Mutations in a minibinder against a Leucobacter DUF2017 family protein

Target, a DUF2017 family protein from Leucobacter (possibly a single domain): MTTERLQRLRSEARLERDTILEHRMRDGEDPAVAVAEVPDVDELVVLALRDEMLEDRGRLAEFGLARLAARSGGPDAREHRRNADRVEFELLREIAAGVPELTLAVWRVSHDLDVD

Starting minibinder, 93 residues: SPPESFEAVIREAEAAARRFADDEEAREELEEVIAEGREDLAELKELLDEAGDDSELRREVEALIIEVQESFEFQFVIIGLDARGRRMDAADQ

Predicted starting complex, target first:
């Protein structure tokens, strides 16, 4: 990835982050809580790259449906979560290996994945 | 500041390494990276102190701290993700 492309992704992620924070605060959330809960700029870049990779591979809808099924609370919800987390983990490893500047952000995004 | 940022990242890595308490090989590799990072940071801080008020030398040392921090982050994270990947693969048998 080029420095110019990474800077562009960071600029877009910053605008997205500002929009999310503004929306949450307009809805009456405590600003300190909103700032702590919204991913930082480089974490948003990682999530955007993950979605781009899923779309390029024709798997974005499949991933989204698995994530929704995981939240359903049904008897298969844990299996759906594990399958989605496994797919995401592999993509995150590719991002970390390919974009050294994002390795700490990848680590932080991967924190909650149920893969071990 | 660059040395404070590197220190904070090392502290985060130390905390994260505790996740591998039951994977002694991964833990030993991660602790070795952490120890090297702390040694490097100590040496870089000494260079920064020796630079005093020489603003150009200070800038050069701070740029090196940033580069060393990035190398540290890459080493730590790749080892950690590889260890988690091996555990994930083992669980799928």
């Amino acid at each position: 990835m080029t420095t110019e492309r990474l800077q562009r992704l960071r600029s877009e992620a910053r605008l997205e982050r500002d929009t999310i924070l503004e929306h949450r605060m307009r809805d009456g959330e405590d600003p300190a809580v909103a700032v702590a809960e919204v991913p930082d700029v480089d974490e948003l870049v990682v999530l955007a790259l993950r979605d781009e990779m899923l779309e390029d591979r024709g798997r974005l809808a499949e991933f989204g449906l698995a994530r929704l099924a995981a939240r359903s609370g049904g008897p298969d919800a844990r299996e759906h979560r594990r399958n989605a987390d496994r797919v995401e983990f592999e993509l995150l490893r590719e991002i970390a290996a390919g974009v050294p500047e994002l390795t700490l952000a990848v680590w932080r995004v991967s924190h909650d994945l149920d893969v071990d | 500041s660059p040395p404070e940022s590197f220190e904070a990242v090392i502290r985060e890595a130390e905390a994260a390494a505790r996740r591998f308490a039951d994977d002694e090989e991964a833990r030993e590799e991660l602790e070795e990276v952490i120890a090297e990072g702390r040694e490097d940071l100590a040496e870089l801080k000494e260079l920064l102190d020796e630079a005093g008020d020489d603003s150009e030398l200070r800038r050069e040392v701070e740029a090196l701290i940033i580069e060393v921090q990035e190398s540290f982050e890459f080493q730590f994270v790749i080892i950690g993700l590889d260890a988690r990947g091996r555990r994930m693969d083992a669980a799928d048998q």

The site is a largely helical surface near the target's C-terminus. Helix 3 of the binder lies across target F89, R93, A96, T103, L104, W107 and S110, while helix 1 meets W107 and R108. Salt bridges join binder E12, D82, R84 and D92 to target R108, R93, D116 and R86, respectively. All structures and outcomes here come from a structural model and, though plausible, have not been checked by experiment. Each round mutates the running best, initially the starting minibinder, and is compared with it.

Round 1. G80L replaces a glycine in binder helix 3 that only grazes target W107. Predicted affinity is higher, and the mutation is kept. L80 rests against W107, probably covering ring surface that glycine leaves open; leucine also suits a helix better. Elsewhere, binder R19 and R84 gain salt bridges to target D114, and binder F76 shifts from target W107 to L104. Binder F74 and L81 lose their packing with target P100 and F89, respectively.

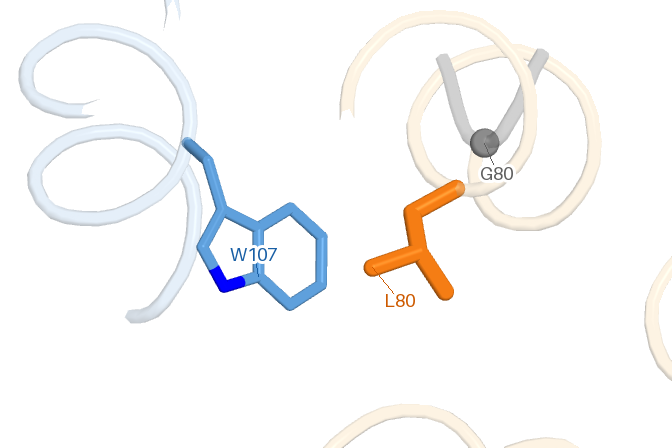
G80L beside target W107, with the old side chain in gray, the new one in orange and target residues in blue. Here and below, any dashes link polar atoms that lie close in one sampled model; a bond that most other predictions lack is treated as absent in the text.

Round 2. F76W changes a helix 3 phenylalanine that now lies against target L104. The variant has higher predicted affinity and becomes the running best. W76 keeps the L104 contact and also reaches target W107, suggesting that the larger ring can span both hydrophobic side chains.

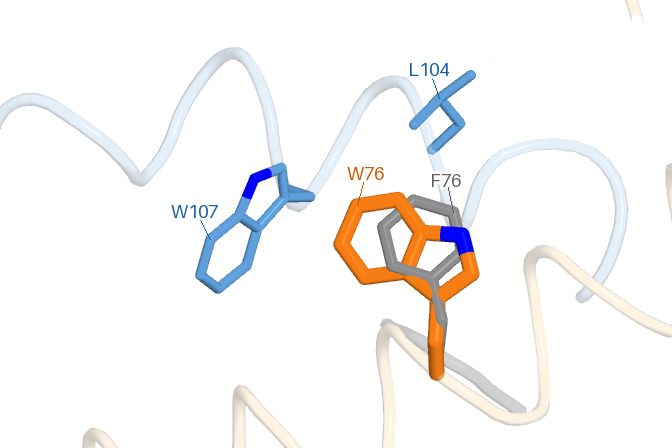
F76W with target L104 and W107.

Round 3. E12H, made on G80L+F76W, replaces the helix 1 glutamate that forms a salt bridge with target R108. Predicted affinity is much lower, and the model cannot place the binder reliably. Histidine is mostly uncharged at neutral pH, so loss of the charge pair is a likely cause.

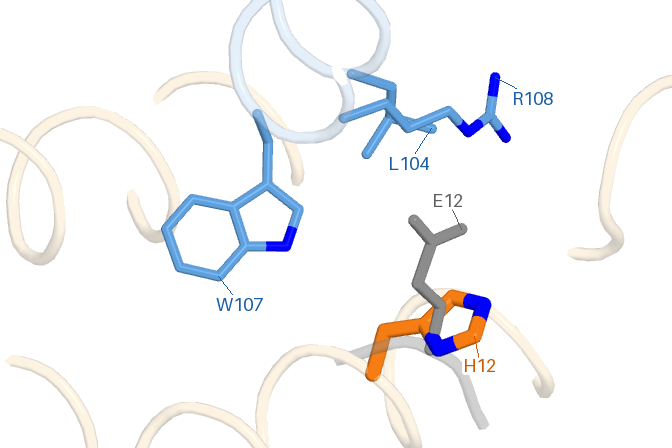
E12H with target L104, W107 and R108.

Round 4. E12D shortens the same binder glutamate, the partner of target R108, by one methylene while preserving its charge. The result is far lower predicted affinity, with no dependable binding geometry. Charge alone appears insufficient: aspartate may be too short to reach the arginine, and it is also less favorable in a helix.

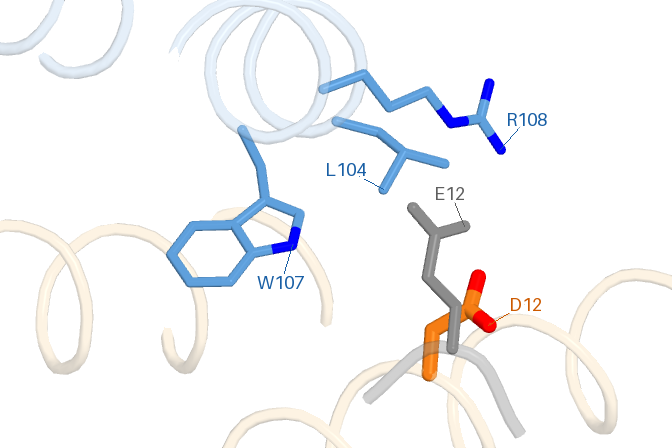
E12D with target L104, W107 and R108.

Round 5. E12M puts a neutral side chain of similar length in place of the binder glutamate paired with target R108. Predicted affinity is again much lower. M12 only brushes target L104 and R108 and cannot form a salt bridge. Taken together, the substitutions imply that this position needs both the charge and the reach of glutamate, and E12 stays.

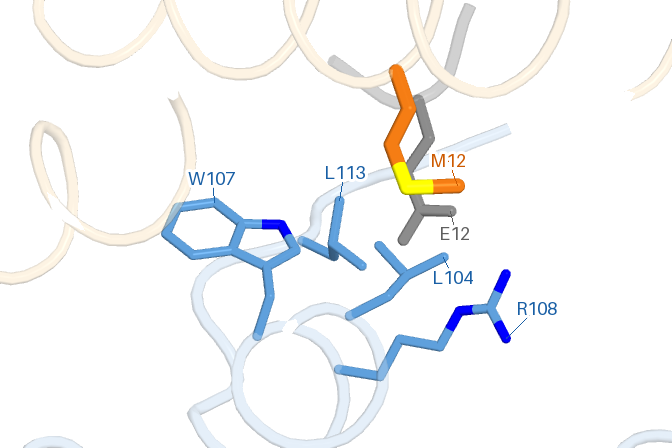
E12M with target L104, W107, R108 and L113.

Round 6. W76M exchanges the binder tryptophan lying across target L104 and W107 for a flexible, nonaromatic side chain. Predicted affinity is lower, so W76 is retained. M76 makes only marginal contact with either residue. Binder A16 also loses its contact with target W107, although the backbone of binder M88 gains a hydrogen bond to target R86. Since tryptophan outperforms both phenylalanine and methionine, a broad ring seems to cover this patch best.

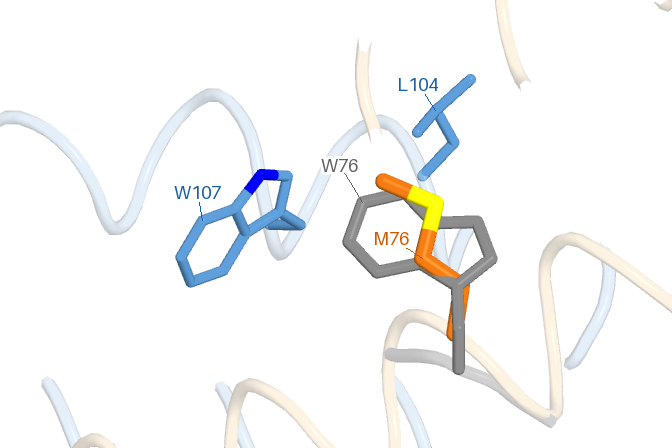
W76M with target L104 and W107.

Round 7. V9F enlarges a valine in binder helix 1 that sits just within reach of target L104. The variant's predicted affinity is far lower, and its position on the target is uncertain. No contacts are available to explain this, but the ring may crowd the interface or the binder's own helices.

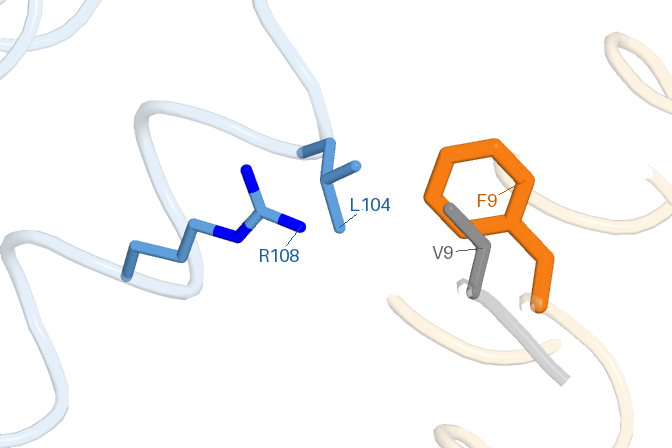
V9F with target L104 and R108.

Round 8. V77M lengthens the helix 3 valine that nestles against target T103 and W107. Much lower predicted affinity follows, and the model settles on no trustworthy complex. The space beside these target residues may be too tight for a longer side chain.

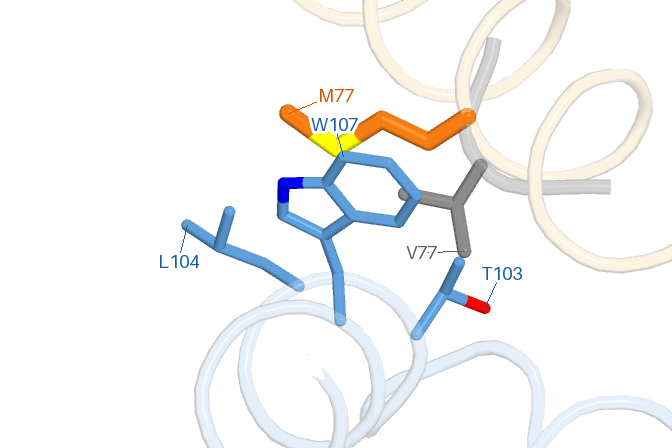
V77M with target T103, L104 and W107.

Round 9. D82Y replaces the helix 3 aspartate that forms a salt bridge with target R93. Predicted affinity is lower, and D82 remains. Y82 lies against R93, and binder L81 gains packing with target F89 and R93. The added contact apparently does not make up for the lost charge pair.

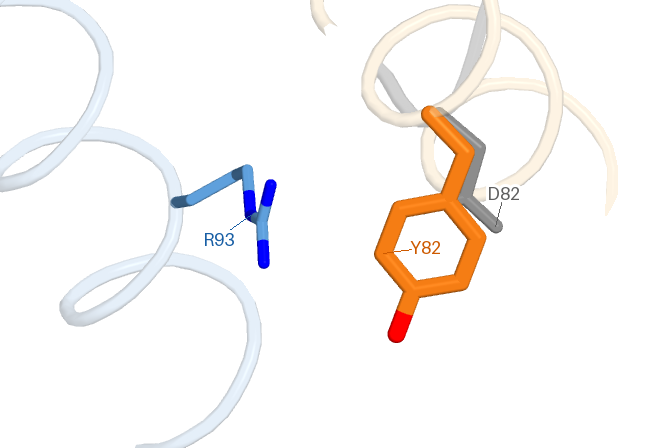
D82Y with target R93.

Round 10. V77I adds a single carbon to the binder valine beside target T103 and W107. Predicted affinity is far lower. I77 keeps both contacts and adds target L104, so the contacts alone do not explain the loss. As methionine also fares poorly, the likeliest reading is that valine already fills the space and extra bulk disturbs the fit.

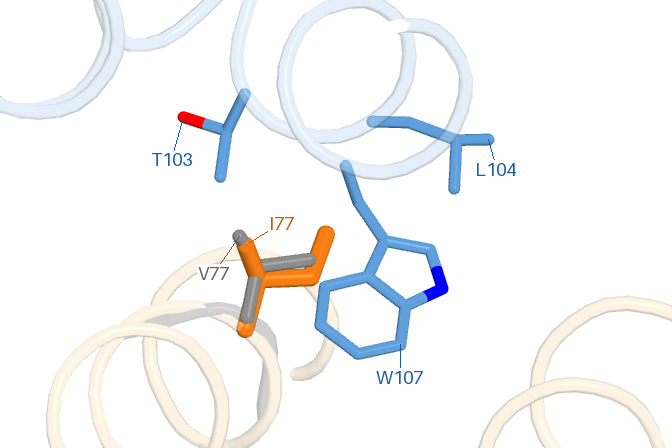
V77I with target T103, L104 and W107.

Round 11. L81P alters a helix 3 leucine that is only loosely in touch with target F89, A96, V106, W107 and S110. This variant has much lower predicted affinity and cannot be positioned with confidence. Proline lacks the amide hydrogen needed within a helix, so it probably distorts the binder's main contact surface while filling little of the pocket.

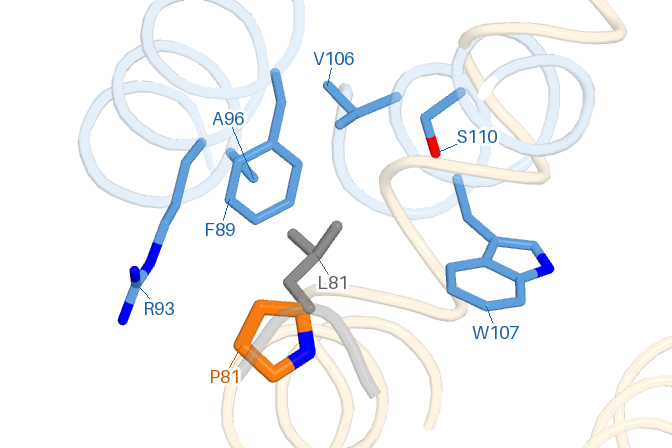
L81P, overlaid on the earlier design's pose, with target F89, R93, A96, V106, W107 and S110.

Round 12. L81V places a shorter, beta-branched side chain at the same binder position, where leucine skims the target pocket around F89, V106 and W107. Predicted affinity is much lower, and no reliable arrangement emerges. Valine presumably leaves more of a loosely filled pocket empty. The running best is still G80L+F76W.

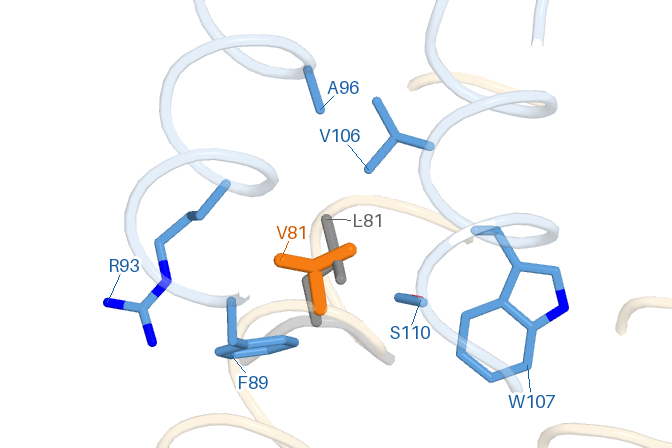
L81V with target F89, R93, A96, V106, W107 and S110.

Round 13. L81F+R84I changes neighboring positions on one face of binder helix 3. L81 makes light contact with the pocket, while R84 lies against target F89, W107 and S110, hydrogen bonds to the side chain and backbone of S110, and forms a salt bridge with D114. Predicted affinity is much higher, and both mutations are carried forward. F81 fits against target F89, L92, R93, V106, W107 and S110, and its backbone hydrogen bonds to R93. I84 gives up the arginine's polar bonds and contacts target F89 and V115. Binder R19 and R87 gain salt bridges to target D116, while binder F74 leaves target T103. Fuller hydrophobic packing probably outweighs the lost bonds, but the gain cannot be divided between the mutations.

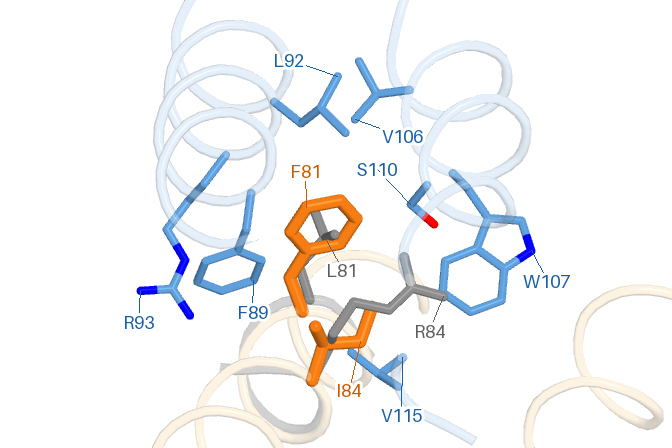
L81F+R84I with target F89, L92, R93, V106, W107, S110 and V115.

Round 14. W76F+I84F, made on G80L+F76W+L81F+R84I, replaces the binder tryptophan spanning target L104 and W107 and the binder isoleucine touching target F89 and V115. The pair gives far lower predicted affinity and is dropped. F76 contacts W107 but not L104. F84 keeps the isoleucine's partners and adds target L113, while binder M88 loses target V115. Round 2 suggests that the smaller ring at position 76 accounts for some of the loss. F84 may also crowd M88, but it is not tested alone.

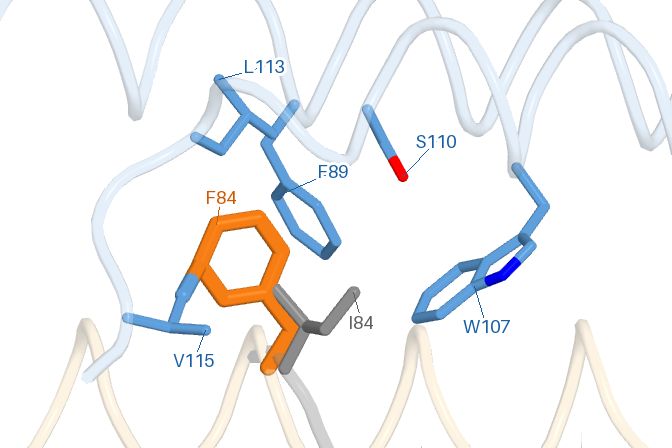
I84F with target F89, W107, S110, L113 and V115.

Round 15. F81V shrinks the binder phenylalanine seated among target F89, L92, R93, V106, W107 and S110. Predicted affinity is much lower, so F81 is kept. V81 packs only with F89 and R93. Binder I84 also loses target V115, and binder R19 moves from target D116 to H111. This single mutation supports the view that the pocket needs a large side chain to reach its V106 and W107 side.

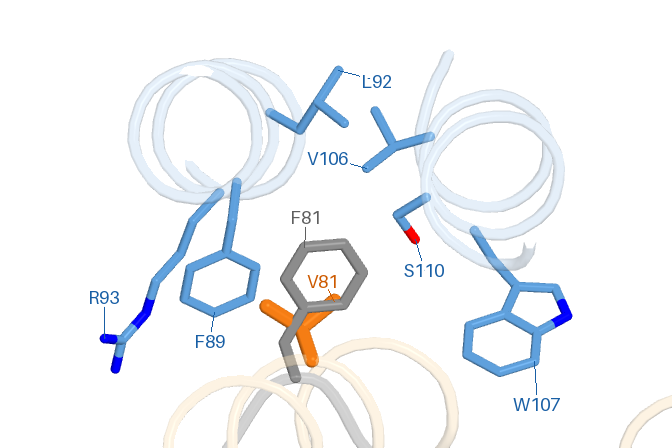
F81V with target F89, L92, R93, V106, W107 and S110.

Round 16. F81Y+M88Y adds a hydroxyl to the binder ring in that pocket and replaces the helix 3 methionine lying against target D85, R86, F89, L113 and V115. Together they give far lower predicted affinity, and neither is kept. Y81 retains the ring's packing partners and hydrogen bonds to target S110, but the backbone bond to R93 is gone. Y88 hydrogen bonds to the backbone of target D114 while losing D85 and L113, and binder R19 packs less closely with target D116. Burying a hydroxyl may be costly, or the rigid Y88 may fit less well than methionine; the two effects cannot be separated.

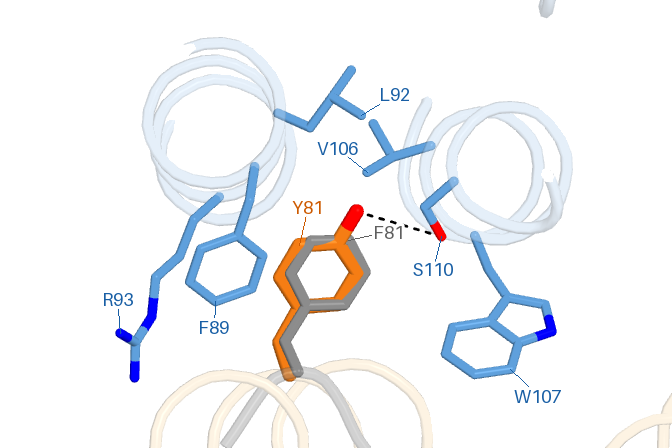
F81Y with target F89, L92, R93, V106, W107 and S110.

Round 17. G85S+M88Y replaces a helix 3 glycine that is in faint contact with target F89, along with the binder methionine spanning target D85, R86, F89, L113 and V115. Predicted affinity is lower, and the running best is unchanged. S85 meets F89 and hydrogen bonds to target R93. Y88 bonds to the backbone of target D114 and, through its own backbone, to target R86, but again loses D85 and L113. Binder R19 loses its salt bridge to target D116, and binder F81 loses target L92. The new hydrogen bonds seem not to offset these losses. M88Y is common to this round and the previous one, which makes it a suspect without isolating its effect.

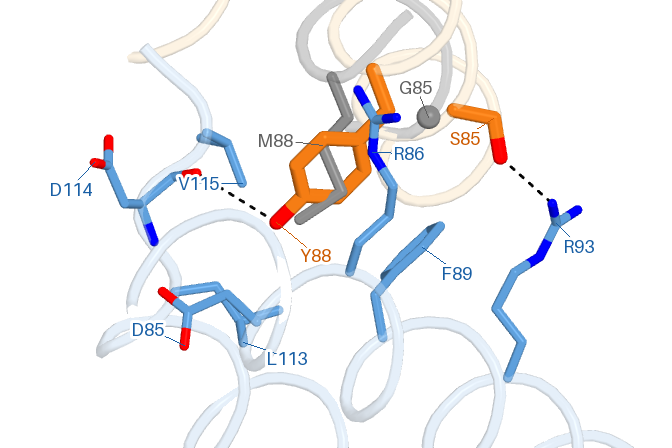
G85S+M88Y with target D85, R86, F89, R93, L113, D114 and V115.

The best design overall is G80L+F76W+L81F+R84I, from round 13. Its predicted affinity is much higher than that of the starting minibinder, and its interface is modelled with confidence.

Final sequence: SPPESFEAVIREAEAAARRFADDEEAREELEEVIAEGREDLAELKELLDEAGDDSELRREVEALIIEVQESFEFQWVIILFDAIGRRMDAADQ

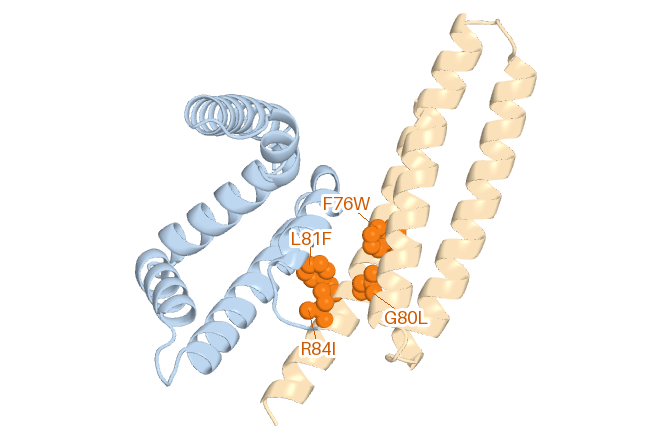
The final complex, with the target in pale blue, the binder in pale orange and side chains that differ from the start as orange spheres.

Against this target, the predictions favor a hydrophobic face on binder helix 3, centered on target W107 and F89. They favor tryptophan at binder position 76 to span target L104 and W107, a compact valine at 77 beside target T103, leucine at 80 against W107, and phenylalanine at 81 in the pocket between F89 and W107. Binder I84 and M88 extend this face toward target V115, although the evidence for both comes only from paired mutations.

Around this core, the predictions favor glutamate at binder position 12 for target R108 and aspartate at 82 for target R93. The final model also pairs binder R19 and R87 with target D116, and binder D89 and D92 with target R86, but these binder positions are untested. The changes to avoid are removing or shortening the acid at 12, losing the acid at 82, adding bulk at 9 or 77, shrinking 76 or 81, and placing proline at 81. Tyrosine at 81 or 88, phenylalanine at 84 and serine at 85 appear only in unfavorable combinations, where added contacts or hydrogen bonds do not bring higher predicted affinity.